Side-chain substitutions in a minibinder against a DUF2147 domain-containing protein

A methionine in a loop of the target, a DUF2147 domain-containing protein, lies against the first and fourth helices of a 94-residue minibinder. Nearby strands present valines and tyrosines, bordered by polar loops. All structures and binding effects described here come from computing and assessing model interfaces, not from measurement.

Target sequence: MKKILMVFSVLIFSCTTKIDDRIFGEWNVQSNFYRATYKIEKQSSKIVGKVLYYNDDTTVLHETGTDKDIFLKNLKFKENKFVDAISGATKTNKEAITIEVKHKDTLKVTSYVMHKPSIEIWTRKTITKPQ

Starting binder: SNLSVEEQLEEIRKYLKEFVLVLVDAIEDRGLYDLADELEEKFKEVETIEELIELIREGLKKFAEQHKGAVFTPEAMLHVLSETEKEYKEVLAQ

This is the structural model for those sequences.
């Protein structure tokens, strides 16, 4: 009968998803545990997150300028969120790190540890000229 | 809660044992194999909730010292450990 018609009704089309480019830039983190500055940028075909500065009152880090600075390895934009399934996953915990752009100067970053959400708010670093 | 104090303590102990394995996996994923091996060997010798908490705390401190930039993994784990320690103390105070 017409079962083949239902299969042919599945449209194959290229959907261009606009990446929310407000994610790019430098972001400050102030939490009870540490403070940091991160940079989200495009490297080749990947969106990465890098450490520019980190301080937890025991350890102070500055950027090295090498790939060792990268802590978000491959952010992919899907359903209005950025998802890094690589950097948050372990053999026993497959829960991804997600980033939602709340507005131009605010990110909501969610990760999971031992099945519990860990939520951070990242705020855009004010641009200073000249630097 | 329907659980006795002893059942609550056993659930906390079981959770902390899983926590050690998750921490070892995270350390191995960052290529810190010597640290991961150290933690696994120490894990064989710990039994009590207090020993497990201190093993995880020591491991997280060493992890954070050797692996920066993926900072919400060690710091998020430390936060969860702190909340678990609070739960343990609350159960003991029953």

Each candidate carries substitutions in the binder and is compared with the parent sequence, the best design up to that point. Only a predicted improvement replaces the parent.

From what the model says, Val80Met likely diminishes binding. In helix 4, the valine rests against target Val113, Met114 and Lys116. A flexible methionine may fit this patch less neatly, but the candidate cannot be placed reliably on the target, so its contacts are unknown.

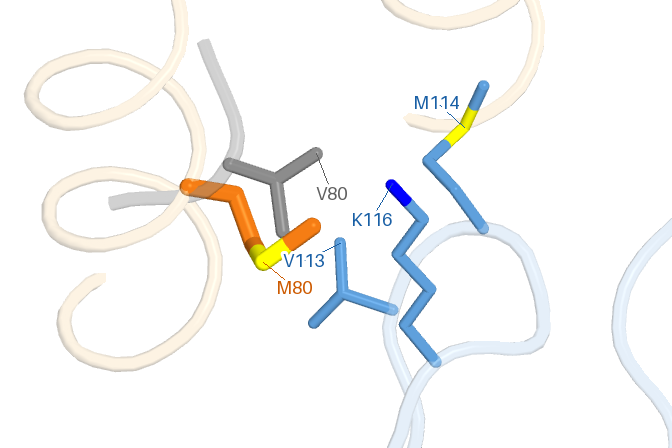
Val80Met beside target Val113, Met114 and Lys116, with the old side chain gray, the new one orange and target residues blue. Here and below, any dashes link polar atoms that lie close in one sampled model; the text counts only contacts that most of the models share.

Phe19Arg is predicted to weaken binding. The helix 1 phenylalanine lies against target Met114, and with arginine no dependable binding mode emerges. A charged group is probably a poor partner for the nonpolar methionine.

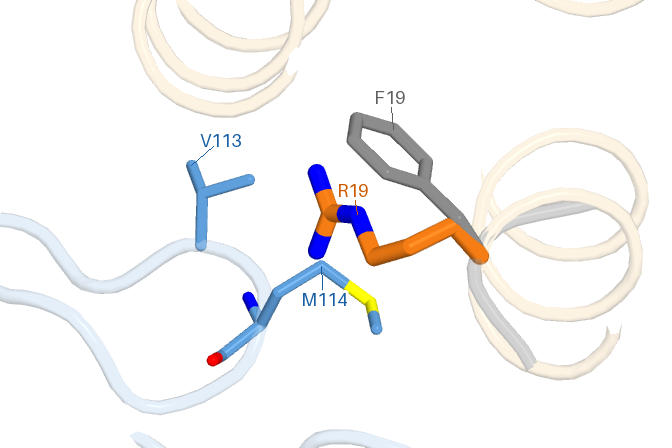
Phe19Arg, overlaid on the parent's pose, with target Val113 and Met114.

Per the model, Lys68His probably does not alter affinity for the target. This helix 4 position keeps its contact with target Leu61 and adds a hydrogen bond to target Asp69. The new bond may do little more than replace bonds to water, and the parent keeps its lysine.

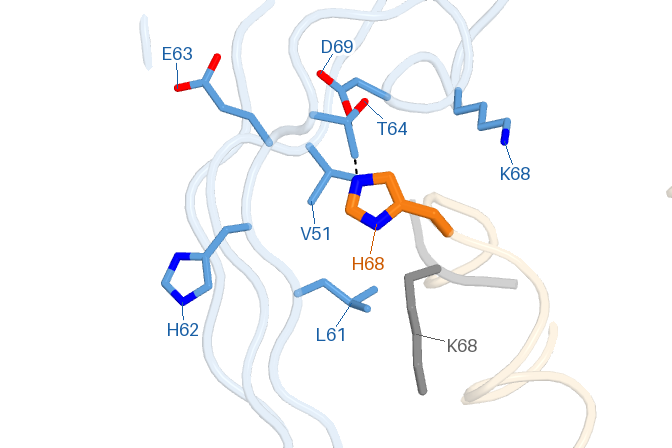
Binder Lys68His among target residues including Val51, Leu61, His62 and Asp69.

In silico, the Phe19Leu candidate's affinity is on par with that of the parent sequence. Leucine still meets target Met114, suggesting that a nonpolar side chain can serve here without a ring. Nearby, binder Tyr15 moves its hydrogen bond from the target backbone at Met114 to Val113. Phenylalanine stays.

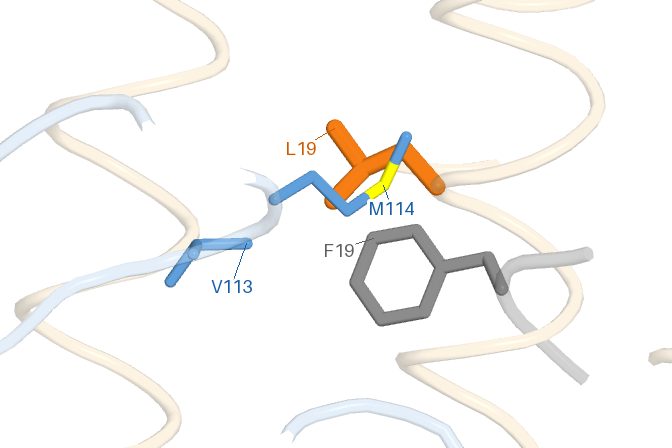
Phe19Leu with target Val113 and Met114.

The model suggests that Phe19Asp/Val80Ala likely diminishes binding. Both original residues touch target Met114, and the candidate has no well-defined placement. Aspartate brings charge to a nonpolar patch while alanine offers less packing surface; either or both could be responsible.

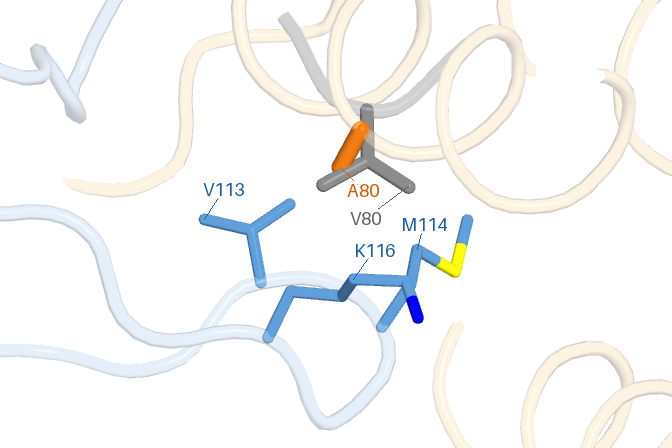
Val80Ala with target Val113, Met114 and Lys116.

Phe19Trp/Val71Phe is expected to weaken binding. In the parent, binder Phe19 sits on target Met114, while Val71 in helix 4 only grazes target Tyr54. Both replacements are larger, so crowding is plausible, but the modelled complex is too uncertain to show where.

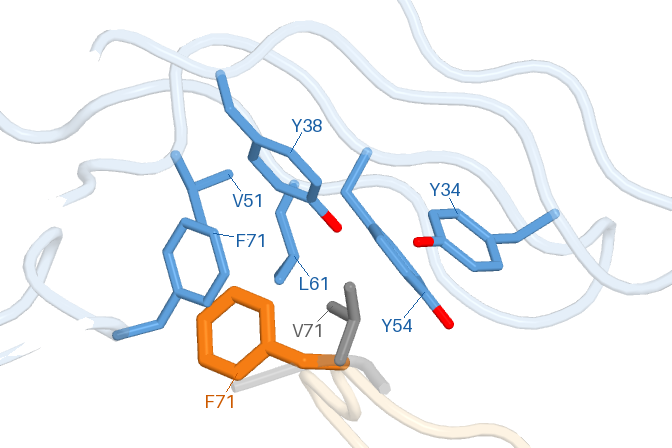
Val71Phe among target residues including Tyr34, Tyr38, Val51 and Tyr54.

Per the model, Glu75Trp/Ala76Gly probably leaves affinity unchanged. In helix 4, the glutamate touches target Phe33 and sits near the similarly charged target Asp56. Tryptophan removes that repulsion, spreads over target Phe33, Tyr34, Tyr54 and Asp56, and hydrogen-bonds to Tyr54. Binder position 76 remains marginal to the interface. Glycine's tendency to destabilize helices might offset the new contacts, but this pair cannot separate the effects, and neither substitution is kept.

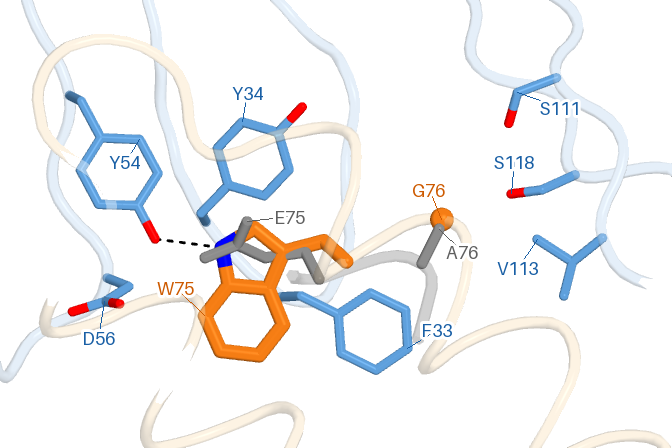
Glu75Trp/Ala76Gly with target residues including Phe33, Tyr34, Tyr54, Asp56 and Ser118.

In silico, the affinity of the Phe72Arg candidate declines relative to the parent sequence. The helix 4 phenylalanine leans on Val109 in a target strand, whereas the arginine candidate finds no convincing position. The likely cost is the exchange of a hydrophobic contact for a charge that prefers water.

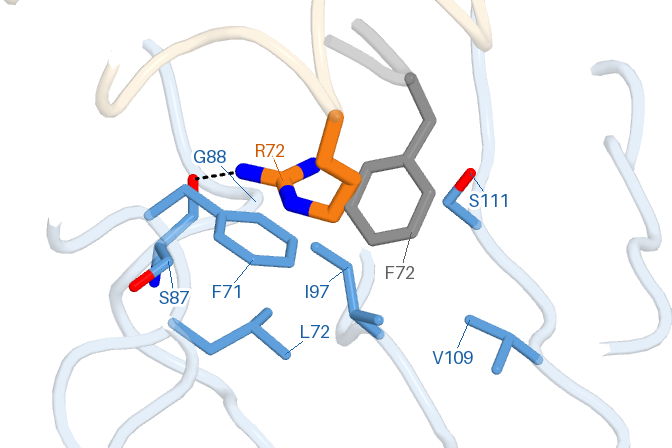
Phe72Arg with target residues including Phe71, Ile97, Val109 and Ser111.

From what the model says, Glu65Gln/Glu75Gln likely enhances binding. Position 65 in helix 3, previously without a stable partner, now touches target Thr59. Binder Gln75 leaves target Phe33 for Tyr34 and Tyr54, hydrogen-bonding to the latter. A neutral amide plausibly relieves the repulsion from target Asp56, although neither substitution can be credited alone. The binder also shifts, and its Tyr15 gains contact with target Lys116 while losing its hydrogen bond to the target backbone. This candidate becomes the parent sequence.

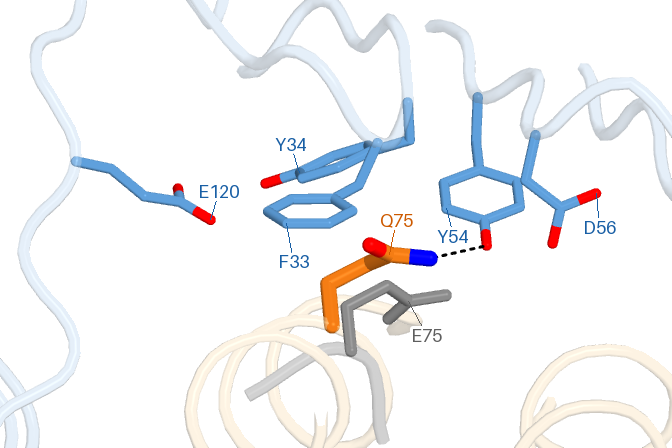
Glu75Gln with target Phe33, Tyr34, Tyr54, Asp56 and Glu120.

Tyr15Phe improves predicted binding. Either ring at this helix 1 position lies against target Met114 and Lys116, so the contacts alone do not explain the gain. Since the tyrosine hydroxyl no longer bonds to the target in this parent, removing it may spare the cost of shielding an unpaired polar group. Phe15 is carried forward.

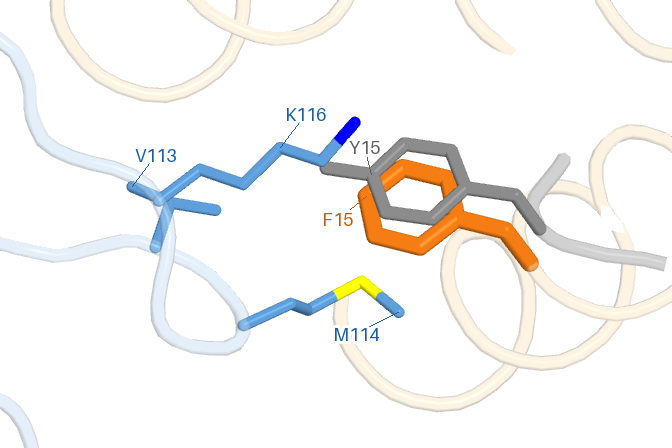
Tyr15Phe with target Val113, Met114 and Lys116.

Per the model, Lys61Ile probably lowers affinity for the target. The helix 3 lysine only brushes target Thr58, and isoleucine makes no lasting contact, while binder Phe72 gains one with target Glu120. These changes do not account for the decline; a position at the rim may simply prefer a polar side chain. Lysine is retained.

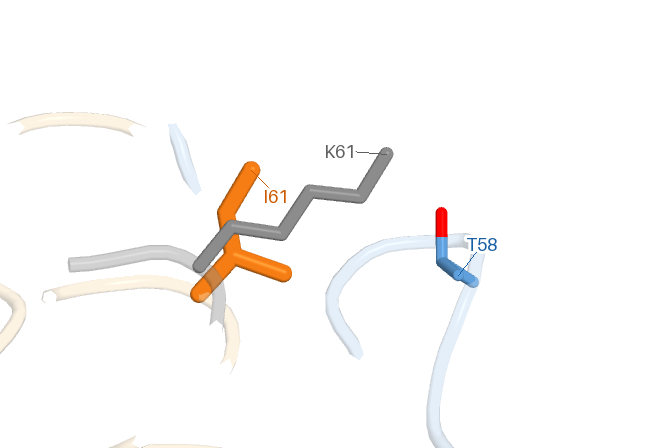
Lys61Ile with target Thr58.

In silico, the Ala64Ile/Gly69Ala candidate's affinity improves over the parent sequence. Alanine in helix 3 scarcely reaches target Tyr54 and Asp56, whereas isoleucine settles against Tyr54 and Thr59. Binder Ala69 lightly touches target Val51, Leu61, Lys68 and Phe71, and may steady helix 4. Farther off, binder Asp25 gains hydrogen bonds to the target loop from Thr90 to Thr92. Any of these could contribute, and both substitutions enter the parent sequence.

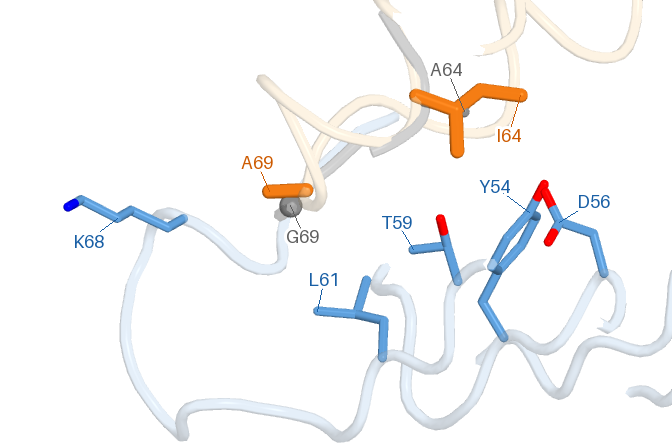
Ala64Ile/Gly69Ala with target Tyr54, Asp56, Thr59, Leu61 and Lys68.

The model indicates that Phe15Tyr/Arg30Ala likely has no effect on binding. The restored tyrosine keeps the ring's contacts and now hydrogen-bonds to the backbone of target Val113. Also in helix 1, position 30 and binder Asp29 lose touch with target Thr90. The hydroxyl may be acceptable when it has a partner, though the second substitution clouds that reading. The parent is unchanged.

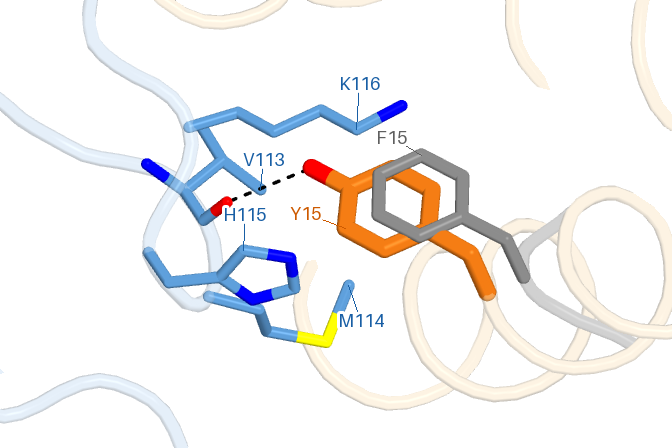
Phe15Tyr with target Val113, Met114, His115 and Lys116.

Pro74Ala is predicted to improve binding. Neither residue makes a stable contact with the target, so the effect is presumably indirect. Proline cannot donate a backbone hydrogen bond, and alanine may give helix 4 a more regular shape. Elsewhere, binder Asp25, Gln65 and Lys68 gain packing against target Lys91, Thr59 and Val51, respectively. Ala74 is carried forward.

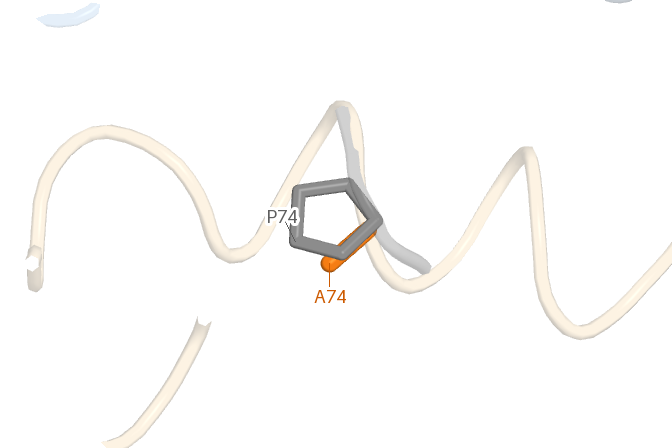
Pro74Ala, with no target residue near enough to be drawn.

Per the model, Gln75Lys probably lowers affinity by a wide margin. Lysine still touches target Tyr34 and forms a salt bridge with target Glu120, but gives up both packing and hydrogen bonding with target Tyr54. The ion pair apparently fails to repay that loss and the cost of drawing a charge out of water. Glutamine stays.

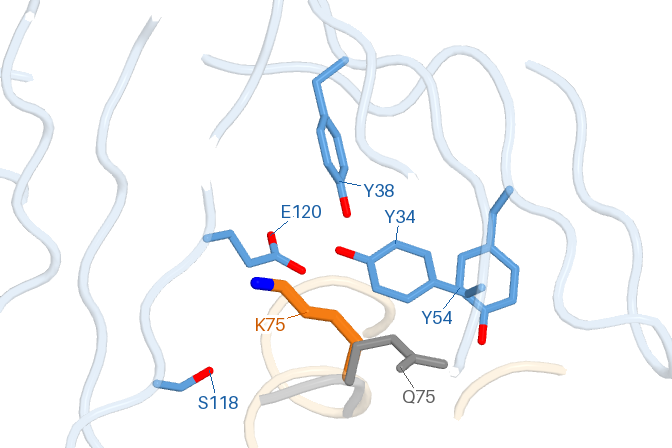
Gln75Lys with target Tyr34, Tyr38, Tyr54, Ser118 and Glu120.

In silico, the affinity of Glu28Tyr/Val80His matches that of the parent sequence. Position 28 in helix 1 loses a faint contact with target Lys91. Histidine preserves the valine's contacts with target Val113 and Lys116 and hydrogen-bonds to the target backbone at Lys116 and Pro117. Size alone therefore seems not to exclude a residue at position 80, at least in this background. Neither substitution is adopted.

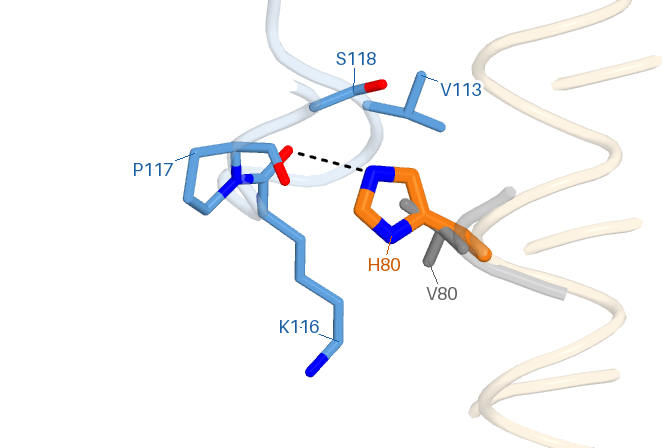
Val80His with target Val113, Lys116, Pro117 and Ser118.

From what the model says, Ala26Glu/Ile64Lys likely has no effect on binding. Position 26 in helix 1 skims target Thr90 either way. Lysine loses the isoleucine's contact with target Thr59, but still lies along target Tyr54, hydrogen-bonds to it and forms a salt bridge with target Asp56. Polar interactions may compensate for lost packing, and the parent stands.

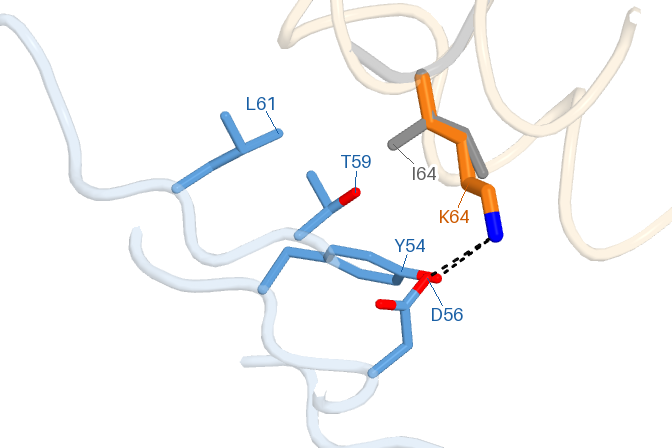
Ile64Lys with target Tyr54, Asp56, Thr59 and Leu61.

The best design overall carries Tyr15Phe/Ala64Ile/Glu65Gln/Gly69Ala/Pro74Ala/Glu75Gln. Its interface is modelled with confidence, and it is predicted to bind far better than the starting binder.

Final binder: SNLSVEEQLEEIRKFLKEFVLVLVDAIEDRGLYDLADELEEKFKEVETIEELIELIREGLKKFIQQHKAAVFTAQAMLHVLSETEKEYKEVLAQ

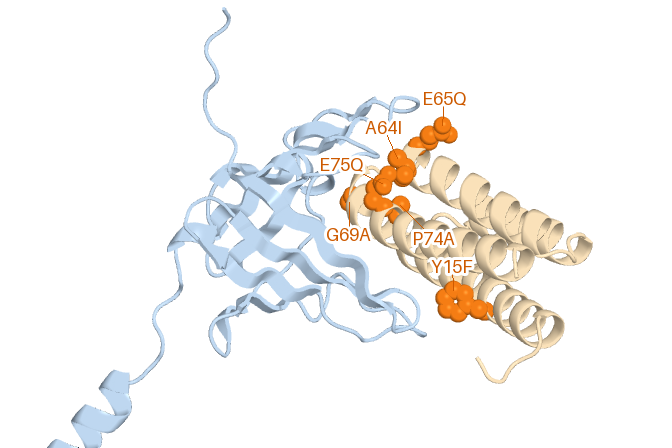
The final complex, with the target pale blue, the binder pale orange and side chains that differ from the start shown as orange spheres.

Against this target, the predictions favor nonpolar packing supported by well-placed hydrogen bonds. Binder Phe15, Phe19, Val22, Met77 and Val80 cover the target segment from Val113 to Lys116, including the loop methionine. Position 19 accepts phenylalanine or leucine, and position 80 suits valine, with histidine tolerated in one pairing. Binder Phe72 sets its ring among target Phe71, Ile97, Val109 and Trp122, while binder Asp25 hydrogen-bonds to the target loop around Thr90.

Around target Tyr54, the predictions favor neutral glutamine at binder position 75 and a side chain long enough to reach the ring from position 64, such as isoleucine or lysine. They also favor helix-forming alanine at 74, while Gln65 and Ala69 are supported only as members of pairs. They argue against arginine at 19 or 72, methionine at 80, isoleucine at 61 and especially lysine at 75, despite the salt bridge it offers.